Binder substitutions against a Peptidase M15A domain protein

The target was a Peptidase M15A C-terminal domain-containing protein from Pseudomonadota.

Target sequence: MNLKLSFHPEFCQDTLCHSDTALRCGLDNSCPPELLDNLGRLSALLGDIHRSLNICTGALKVNSGFRAEALNEKVGGVPNSQHCVGLAADVVCPEFGSPYDLALAIAQLPCEFDQLILEFGKWVHVSAAPLGQTPRRECLSIFSKDEGYLEGIVKR

Starting minibinder sequence: DIKEMLSKFFNENYKEYELKGLAFFPPEAKKGKEIRQLYRMIVSVKKKGAKSPSAIYKDFPAEDIDINDDDSVIKKFEKAVEVAKEKSEEDN

Predicted complex (target, then binder):
Amino acid sequence: MNLKLSFHPEFCQDTLCHSDTALRCGLDNSCPPELLDNLGRLSALLGDIHRSLNICTGALKVNSGFRAEALNEKVGGVPNSQHCVGLAADVVCPEFGSPYDLALAIAQLPCEFDQLILEFGKWVHVSAAPLGQTPRRECLSIFSKDEGYLEGIVKR
Amino acid sequence: DIKEMLSKFFNENYKEYELKGLAFFPPEAKKGKEIRQLYRMIVSVKKKGAKSPSAIYKDFPAEDIDINDDDSVIKKFEKAVEVAKEKSEEDN
């Protein structure tokens, strides 16, 4: 008998696995059972962020959460992406502020993120650490592949 | 709680704005061997009619705040709101 994993209502399995690209391309983006603990940790992190910033219900939007390998390749994700192990989400919250504002605000919270990356000035990549690993709270920005990653949450 | 009290105060006193986010907590601040006690406010506001909200954070030395005195907390919140309003003017 399997125990049912507890997901935050705003960041449930359906929300974290939804992909318009996967639907359009006929790709299966269901999270494998062995990764559901990771996905639950991501859900809890996003819930903590949502609660800590006192954001309106539904306002913190997940653009991309779990990515099956085929989906990750389709969208041009990096090999071994944290998305592929159910630990990362790309989020925006226009009702709160710009992607920069959101990233900076999350960076100032005491929440247990592993990586926080302002990507191309368009969204925030936030990840949880795997079970048994200490969250790094690493803050980065990237604006182009050529420039690569910059230390901290940088405004452009 | 404090966030509810501050939200109510905001809605009553800043009618030209909407409060879009609010955090208030004591971050750990460590500089070398010294630990500084702070309180942090994160505030997002949107002027009614503006294109977008604007968010900021502001830190206060713990000795400058009495967290058991609503008026003390409100005074610091007003300072944070003024910074957020200034950013709103720049962003919009």

All structures and outcomes here were predicted by computation, and none was checked by experiment.

Trial 1 applied F25W+Y57E to the starting design, the first template, meaning the best design so far. Binding was predicted to worsen sharply. Binder F25 had rested against target L109 and P110, and binder Y57 against target L104 and Q108, but the variant could not be placed reliably. Tryptophan may have been too bulky, or glutamate poorly suited to lying beside a leucine.

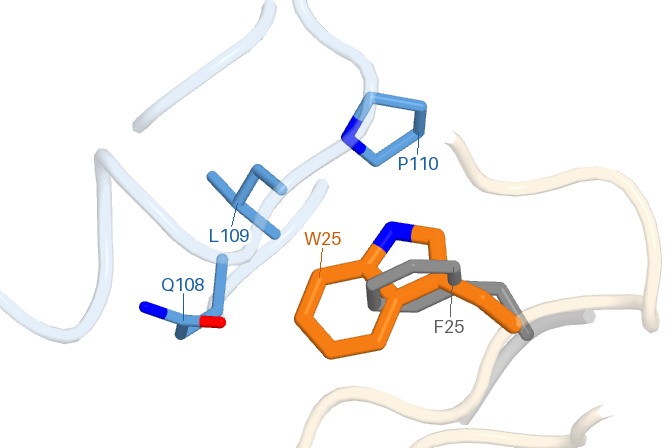
F25W laid onto the template's pose near target Q108, L109 and P110, with the old side chain gray, the new one orange and target residues blue. Dashes in these pictures mark polar contacts in a single prediction; the text goes by what most predictions agree on, which may be fewer bonds.

In trial 2, K20I+R40Y+P53R on the binder sent predicted binding far below the template's. Binder K20 had formed a salt bridge with target E95, binder R40 had hydrogen-bonded to target Q108, and the binder's loop residue P53 had leaned on target E95 and F96. No dependable binding mode remained. Each substitution removed chemistry used at the interface, so any could have been responsible.

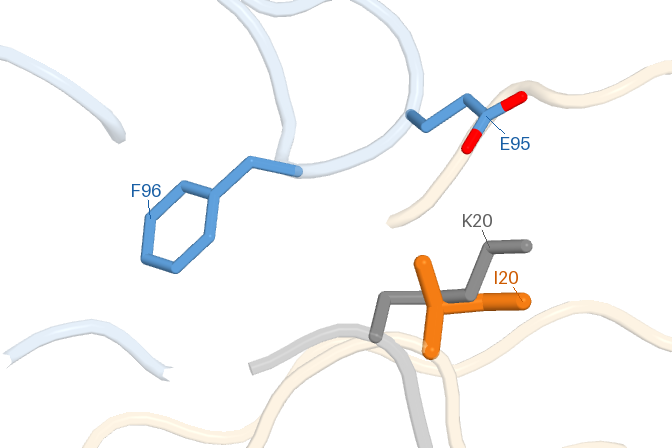
K20I beside target E95 and F96.

The likely effect of F9H+S88N, in trial 3, was stronger predicted binding. These positions, in the binder's first and second helices, had no lasting target contact before or after. Binder P53 gained packing against target P94, perhaps through a small shift in fit. Both substitutions entered the template.

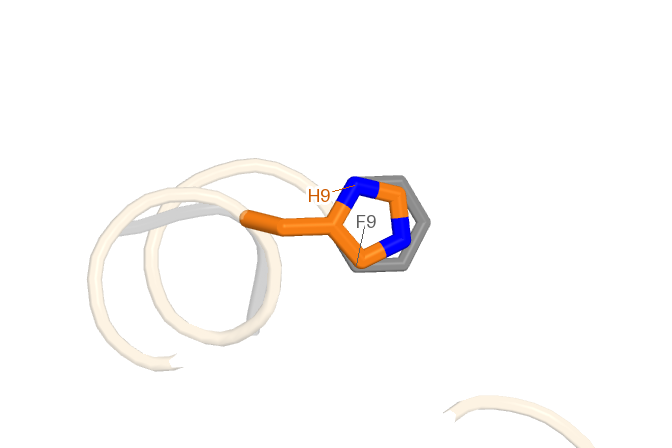
F9H, with no target residue near enough to draw.

Binding with M41F+V43I+K79I, in trial 4, was predicted to improve. Binder positions 41 and 43 in the second strand and 79 in the second helix made no steady contact with the target, and binder P53 lost its packing on target P94, so contacts did not explain the gain. The new hydrophobic side chains might have firmed up the binder's fold. All three were carried forward.

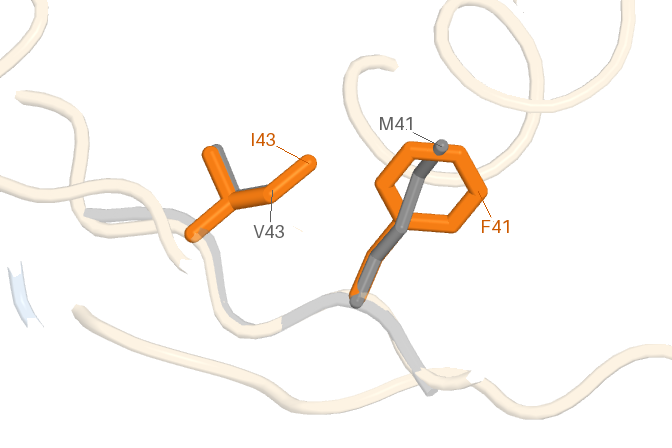
M41F+V43I, with no target residue within drawing range.

Trial 5 put E28L+P53E+D91N on the binder, and predicted binding fell far below the template's. No trustworthy complex emerged. In the binder, E28 had lacked steady target contact, while D91 had sat near the like charge of target D101. Removing that repulsion might have helped, but P53E traded a proline packed against target E95 and F96 for an acid that E95 could repel.

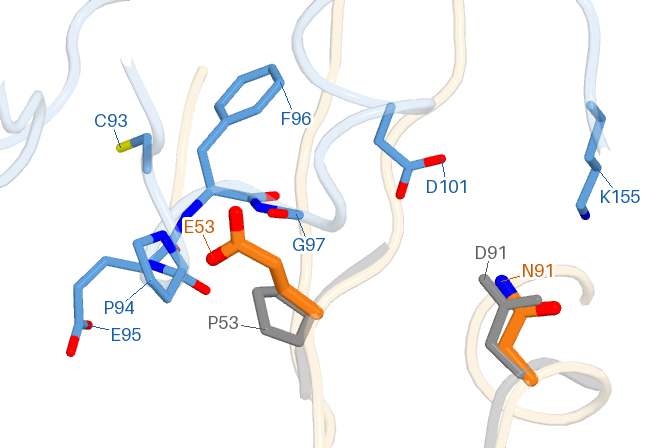
P53E+D91N overlaid on the template's pose, near target P94, E95, F96 and D101.

The expected effect of L22W+P53Q, in trial 6, was much weaker binding. Binder L22, in the first strand, had shared a backbone hydrogen bond with target L53, and the variant's placement was uncertain. A bulky tryptophan could have disturbed that pairing. Alternatively, the binder's loop may have needed its rigid proline, since basic, acidic and neutral replacements had all accompanied large losses.

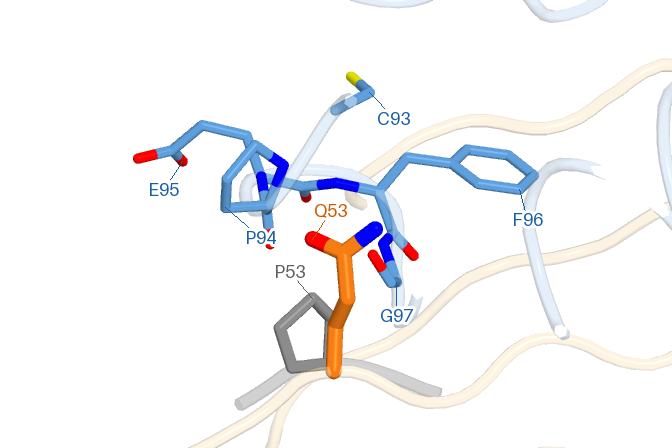
P53Q laid onto the template's pose, beside target P94, E95 and F96.

In trial 7, binding with E16D+E18K+F41M was predicted to worsen greatly. None of these binder positions had steadily touched the target, yet the variant found no convincing pose, leaving the loss unexplained by contacts. Earlier designs had tolerated M41, which cast some suspicion on the shortened loop residue or the charge reversal in the first strand.

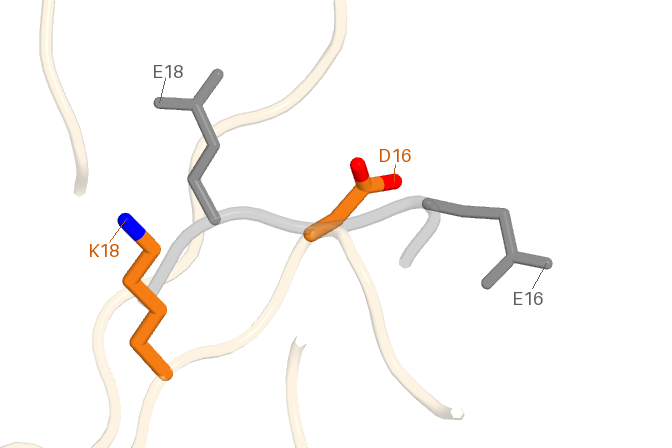
E16D+E18K overlaid on the template's pose, with no target residue close enough to show.

With L22R+S54E on the binder in trial 8, modelled binding dropped steeply against the template. Binder L22 had paired with the backbone of target L53, and binder S54, in the third strand, had grazed target F96 and D101. The variant had no reliable placement. Glutamate may have been repelled by D101, or arginine may have upset the backbone pairing.

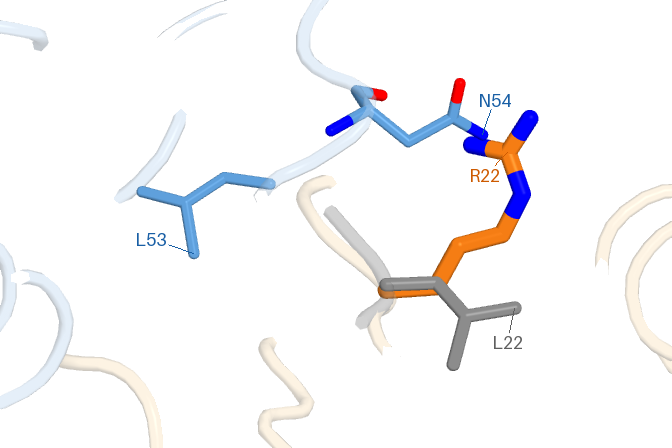
L22R laid onto the template's pose, next to target L53 and N54.

The likely effect of D1S+E86K, in trial 9, was neither stronger nor weaker predicted binding. These sites, at the binder's N-terminus and in its second helix, lacked steady target contacts in either form, which probably made their charge changes easy to tolerate. The template was kept.

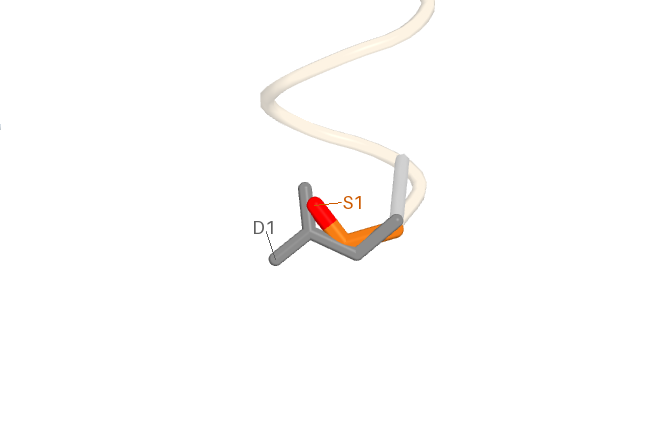
D1S, with no target residue near enough to draw.

Binding with D1S+K46R, in trial 10, was predicted to hold. Binder position 1 still made no lasting contact. In the binder's second strand, R46 formed a salt bridge with target E95 that lysine had not. Salt bridges often yield little when water competes for the charges, which may have applied here. Neither substitution was kept.

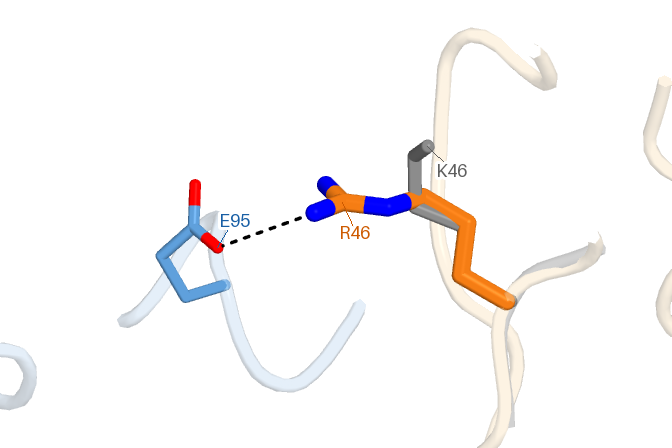
K46R beside target E95.

In trial 11, E28D+I42V+Y57F on the binder took computed binding far below the template's. Binder I42, in the second strand, had nestled among target L53, A105, Q108 and L109, whereas the smaller valine reached only L53 and A105. Binder F57 still met target L104 and Q108, and binder position 28 remained without steady contact. Lost packing at position 42 was the most visible explanation, though the missing tyrosine hydroxyl could also have mattered.

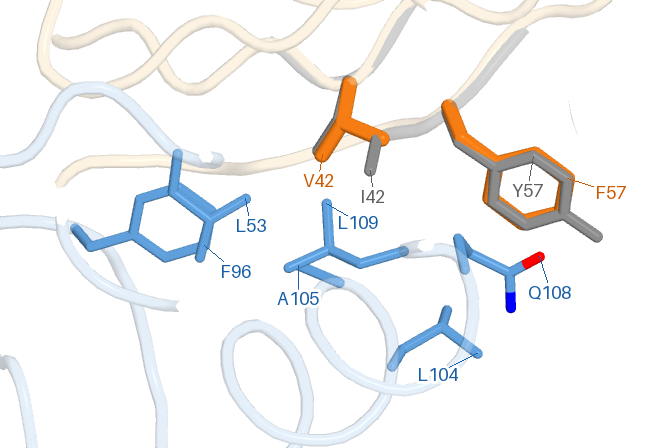
I42V+Y57F among target L53, L104, A105, Q108 and L109.

The expected effect of K46R+K85M, in trial 12, was essentially unchanged binding. Binder R46 again paired with target E95, while position 85 in the binder's second helix engaged the target as neither lysine nor methionine. The added bridge brought no evident benefit, and the template stood.

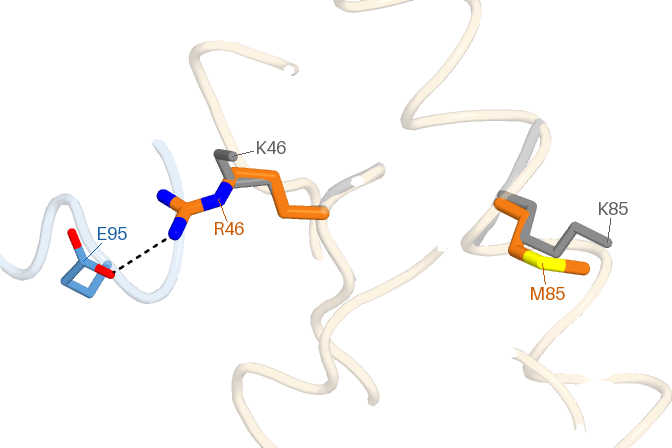
K46R+K85M, shown with target E95.

Binding with I42L+Y57A, in trial 13, was predicted to worsen severely. Binder L42 kept target A105, Q108 and L109 but lost L53, suggesting that branching mattered as well as size. Binder A57 lost target L104 and only brushed Q108, as might follow from removing a broad ring. Binder A55 also lost its backbone hydrogen bond to target D101, and binder D91 no longer lay near that acid, hinting that this edge had shifted.

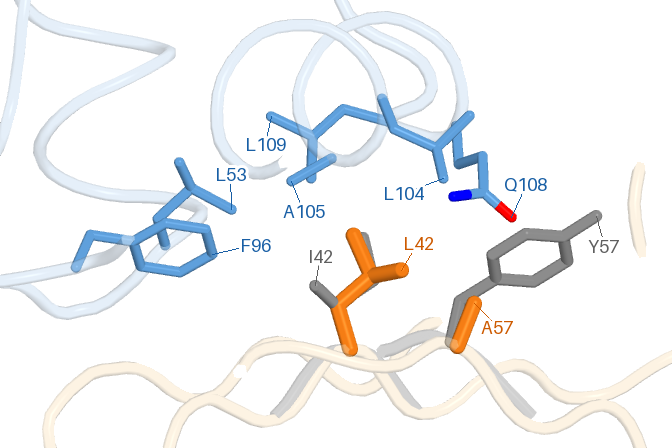
I42L+Y57A among target L53, L104, A105, Q108 and L109.

Trial 14 placed G21F+L22T+E28N on the binder, leaving predicted binding far down from the template. In the binder's first strand, G21 had skimmed target L53, N54 and F96, next to the backbone bond made by binder L22, while E28 had no steady partner. The variant could not be positioned with confidence. A phenyl ring in place of glycine may have held the backbones apart, although it was not tested alone.

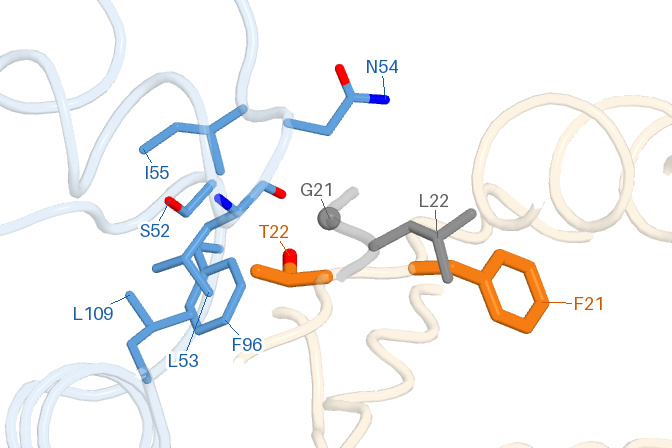
G21F+L22T overlaid on the template's pose, near target L53, N54 and F96.

The likely effect of K3Y+R40Y+I42W, in trial 15, was far weaker modelled binding. Binder K3, in the first helix, had hydrogen-bonded to the backbone of target R51 and S52, and binder R40 and I42 had both met target Q108. No credible pose survived. Tyrosines probably could not reproduce the bonds of flexible basic side chains, and tryptophan may have overfilled isoleucine's niche.

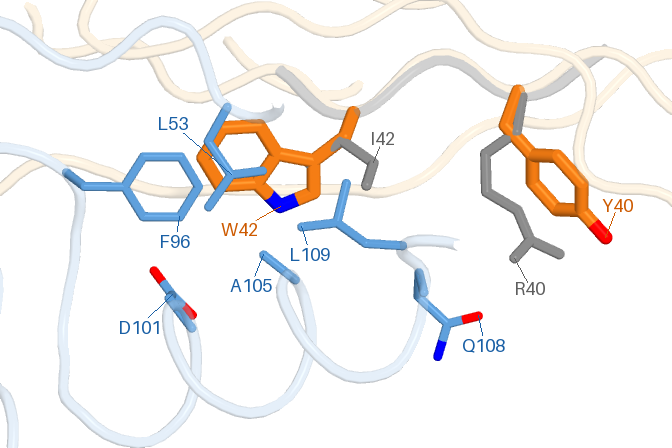
R40Y+I42W laid onto the template's pose, near target L53, A105, Q108 and L109.

In trial 16, binding with K20I+F25I+R40Q was predicted to worsen greatly. Binder I20 lost the salt bridge to target E95 and made only glancing contacts. Binder I25 still lay against target L109 and P110. Binder Q40 kept a hydrogen bond to target Q108 but lost the packing and the bond to its backbone. The losses at positions 20 and 40 offered the most plausible explanation.

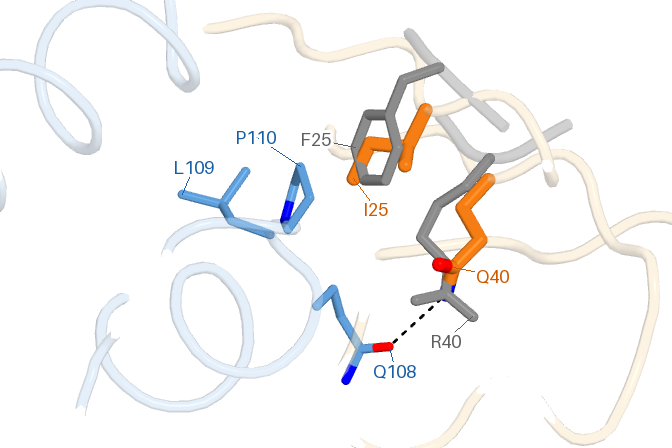
F25I+R40Q beside target Q108, L109 and P110.

In trial 17, A29G+K46R on the binder left predicted binding level with the template's. Position 29, in the binder's first strand, had no lasting target contact either way. Binder R46 bridged to target E95, again without apparent gain, and the template was unchanged.

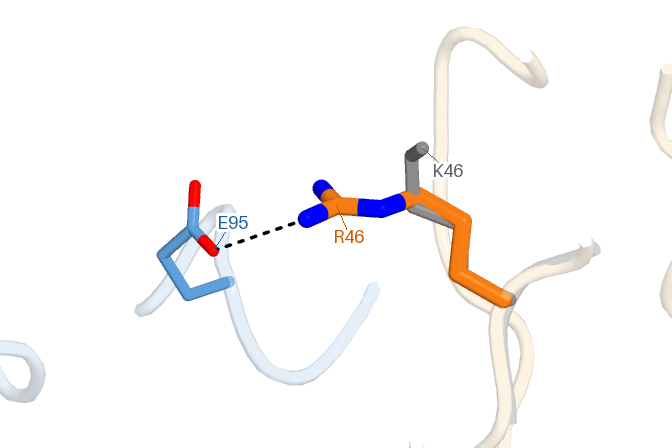
K46R next to target E95.

The expected effect of P27V+K46R+E86K, in trial 18, was stronger binding. Binder R46 gained the bridge to target E95, while binder positions 27 and 86 had no steady contact before or after. K46R and E86K had each appeared in neutral variants, which pointed toward P27V or the combination without isolating either. Valine generally suits a strand better than proline and may have steadied the binder's first strand. All three substitutions were adopted.

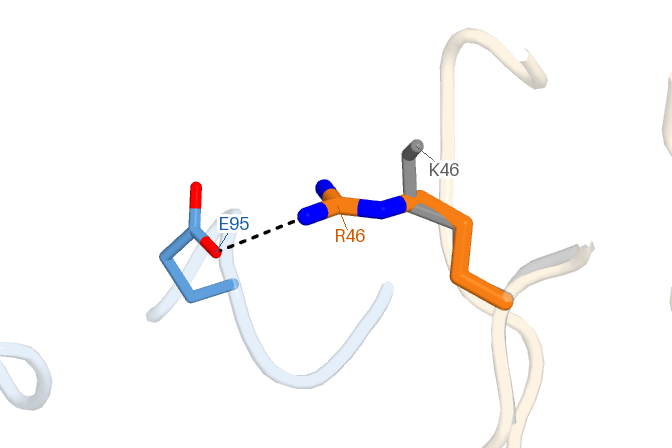
K46R, shown with target E95.

The best design came from trial 18 and carried F9H+P27V+M41F+V43I+K46R+K79I+E86K+S88N. It was predicted to bind far better than the start, with a confidently modelled interface.

Final sequence: DIKEMLSKHFNENYKEYELKGLAFFPVEAKKGKEIRQLYRFIISVRKKGAKSPSAIYKDFPAEDIDINDDDSVIKKFEIAVEVAKKKNEEDN

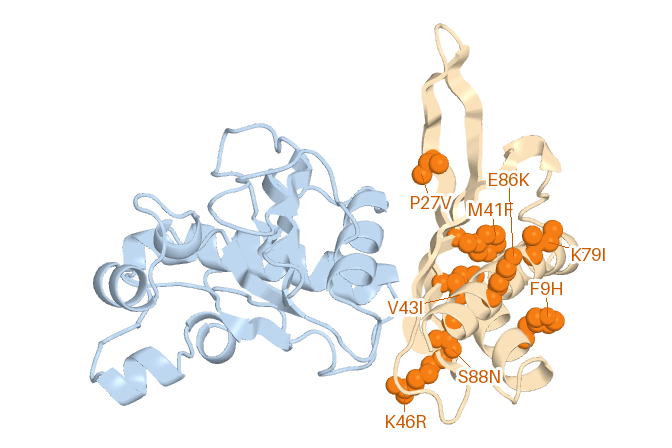
The whole final complex, with the target pale blue, the binder pale orange and side chains that differ from the start as orange spheres.

Against this target, the predictions favored a closely fitted hydrophobic center. Binder I42 lay among target L53, A105, Q108 and L109, with small binder A23 against target L53. Aromatic rings flanked them, binder F25 on target L109 and P110 and binder Y57 on target Q108. Compact binder residues S44, P53 and A55 covered target F96.

Around this center, the favored design used long basic side chains: binder K3 at the backbone of target R51 and S52, binder R40 at target Q108, binder K20 and R46 at target E95, and binder K87 at target D101. Of these, R46 showed no clear benefit of its own. Binder L22 and A55 added hydrogen bonds from their backbones to target L53 and D101, respectively.

The predictions argued against reshaping binder I42, crowding G21 and L22, replacing P53 or Y57, or removing the charges of K20 and R40, though all these changes came in combinations. They favored preserving those contacts and varying the supporting strands and helices, where every improving trial made substitutions, although changes away from the interface could also be costly.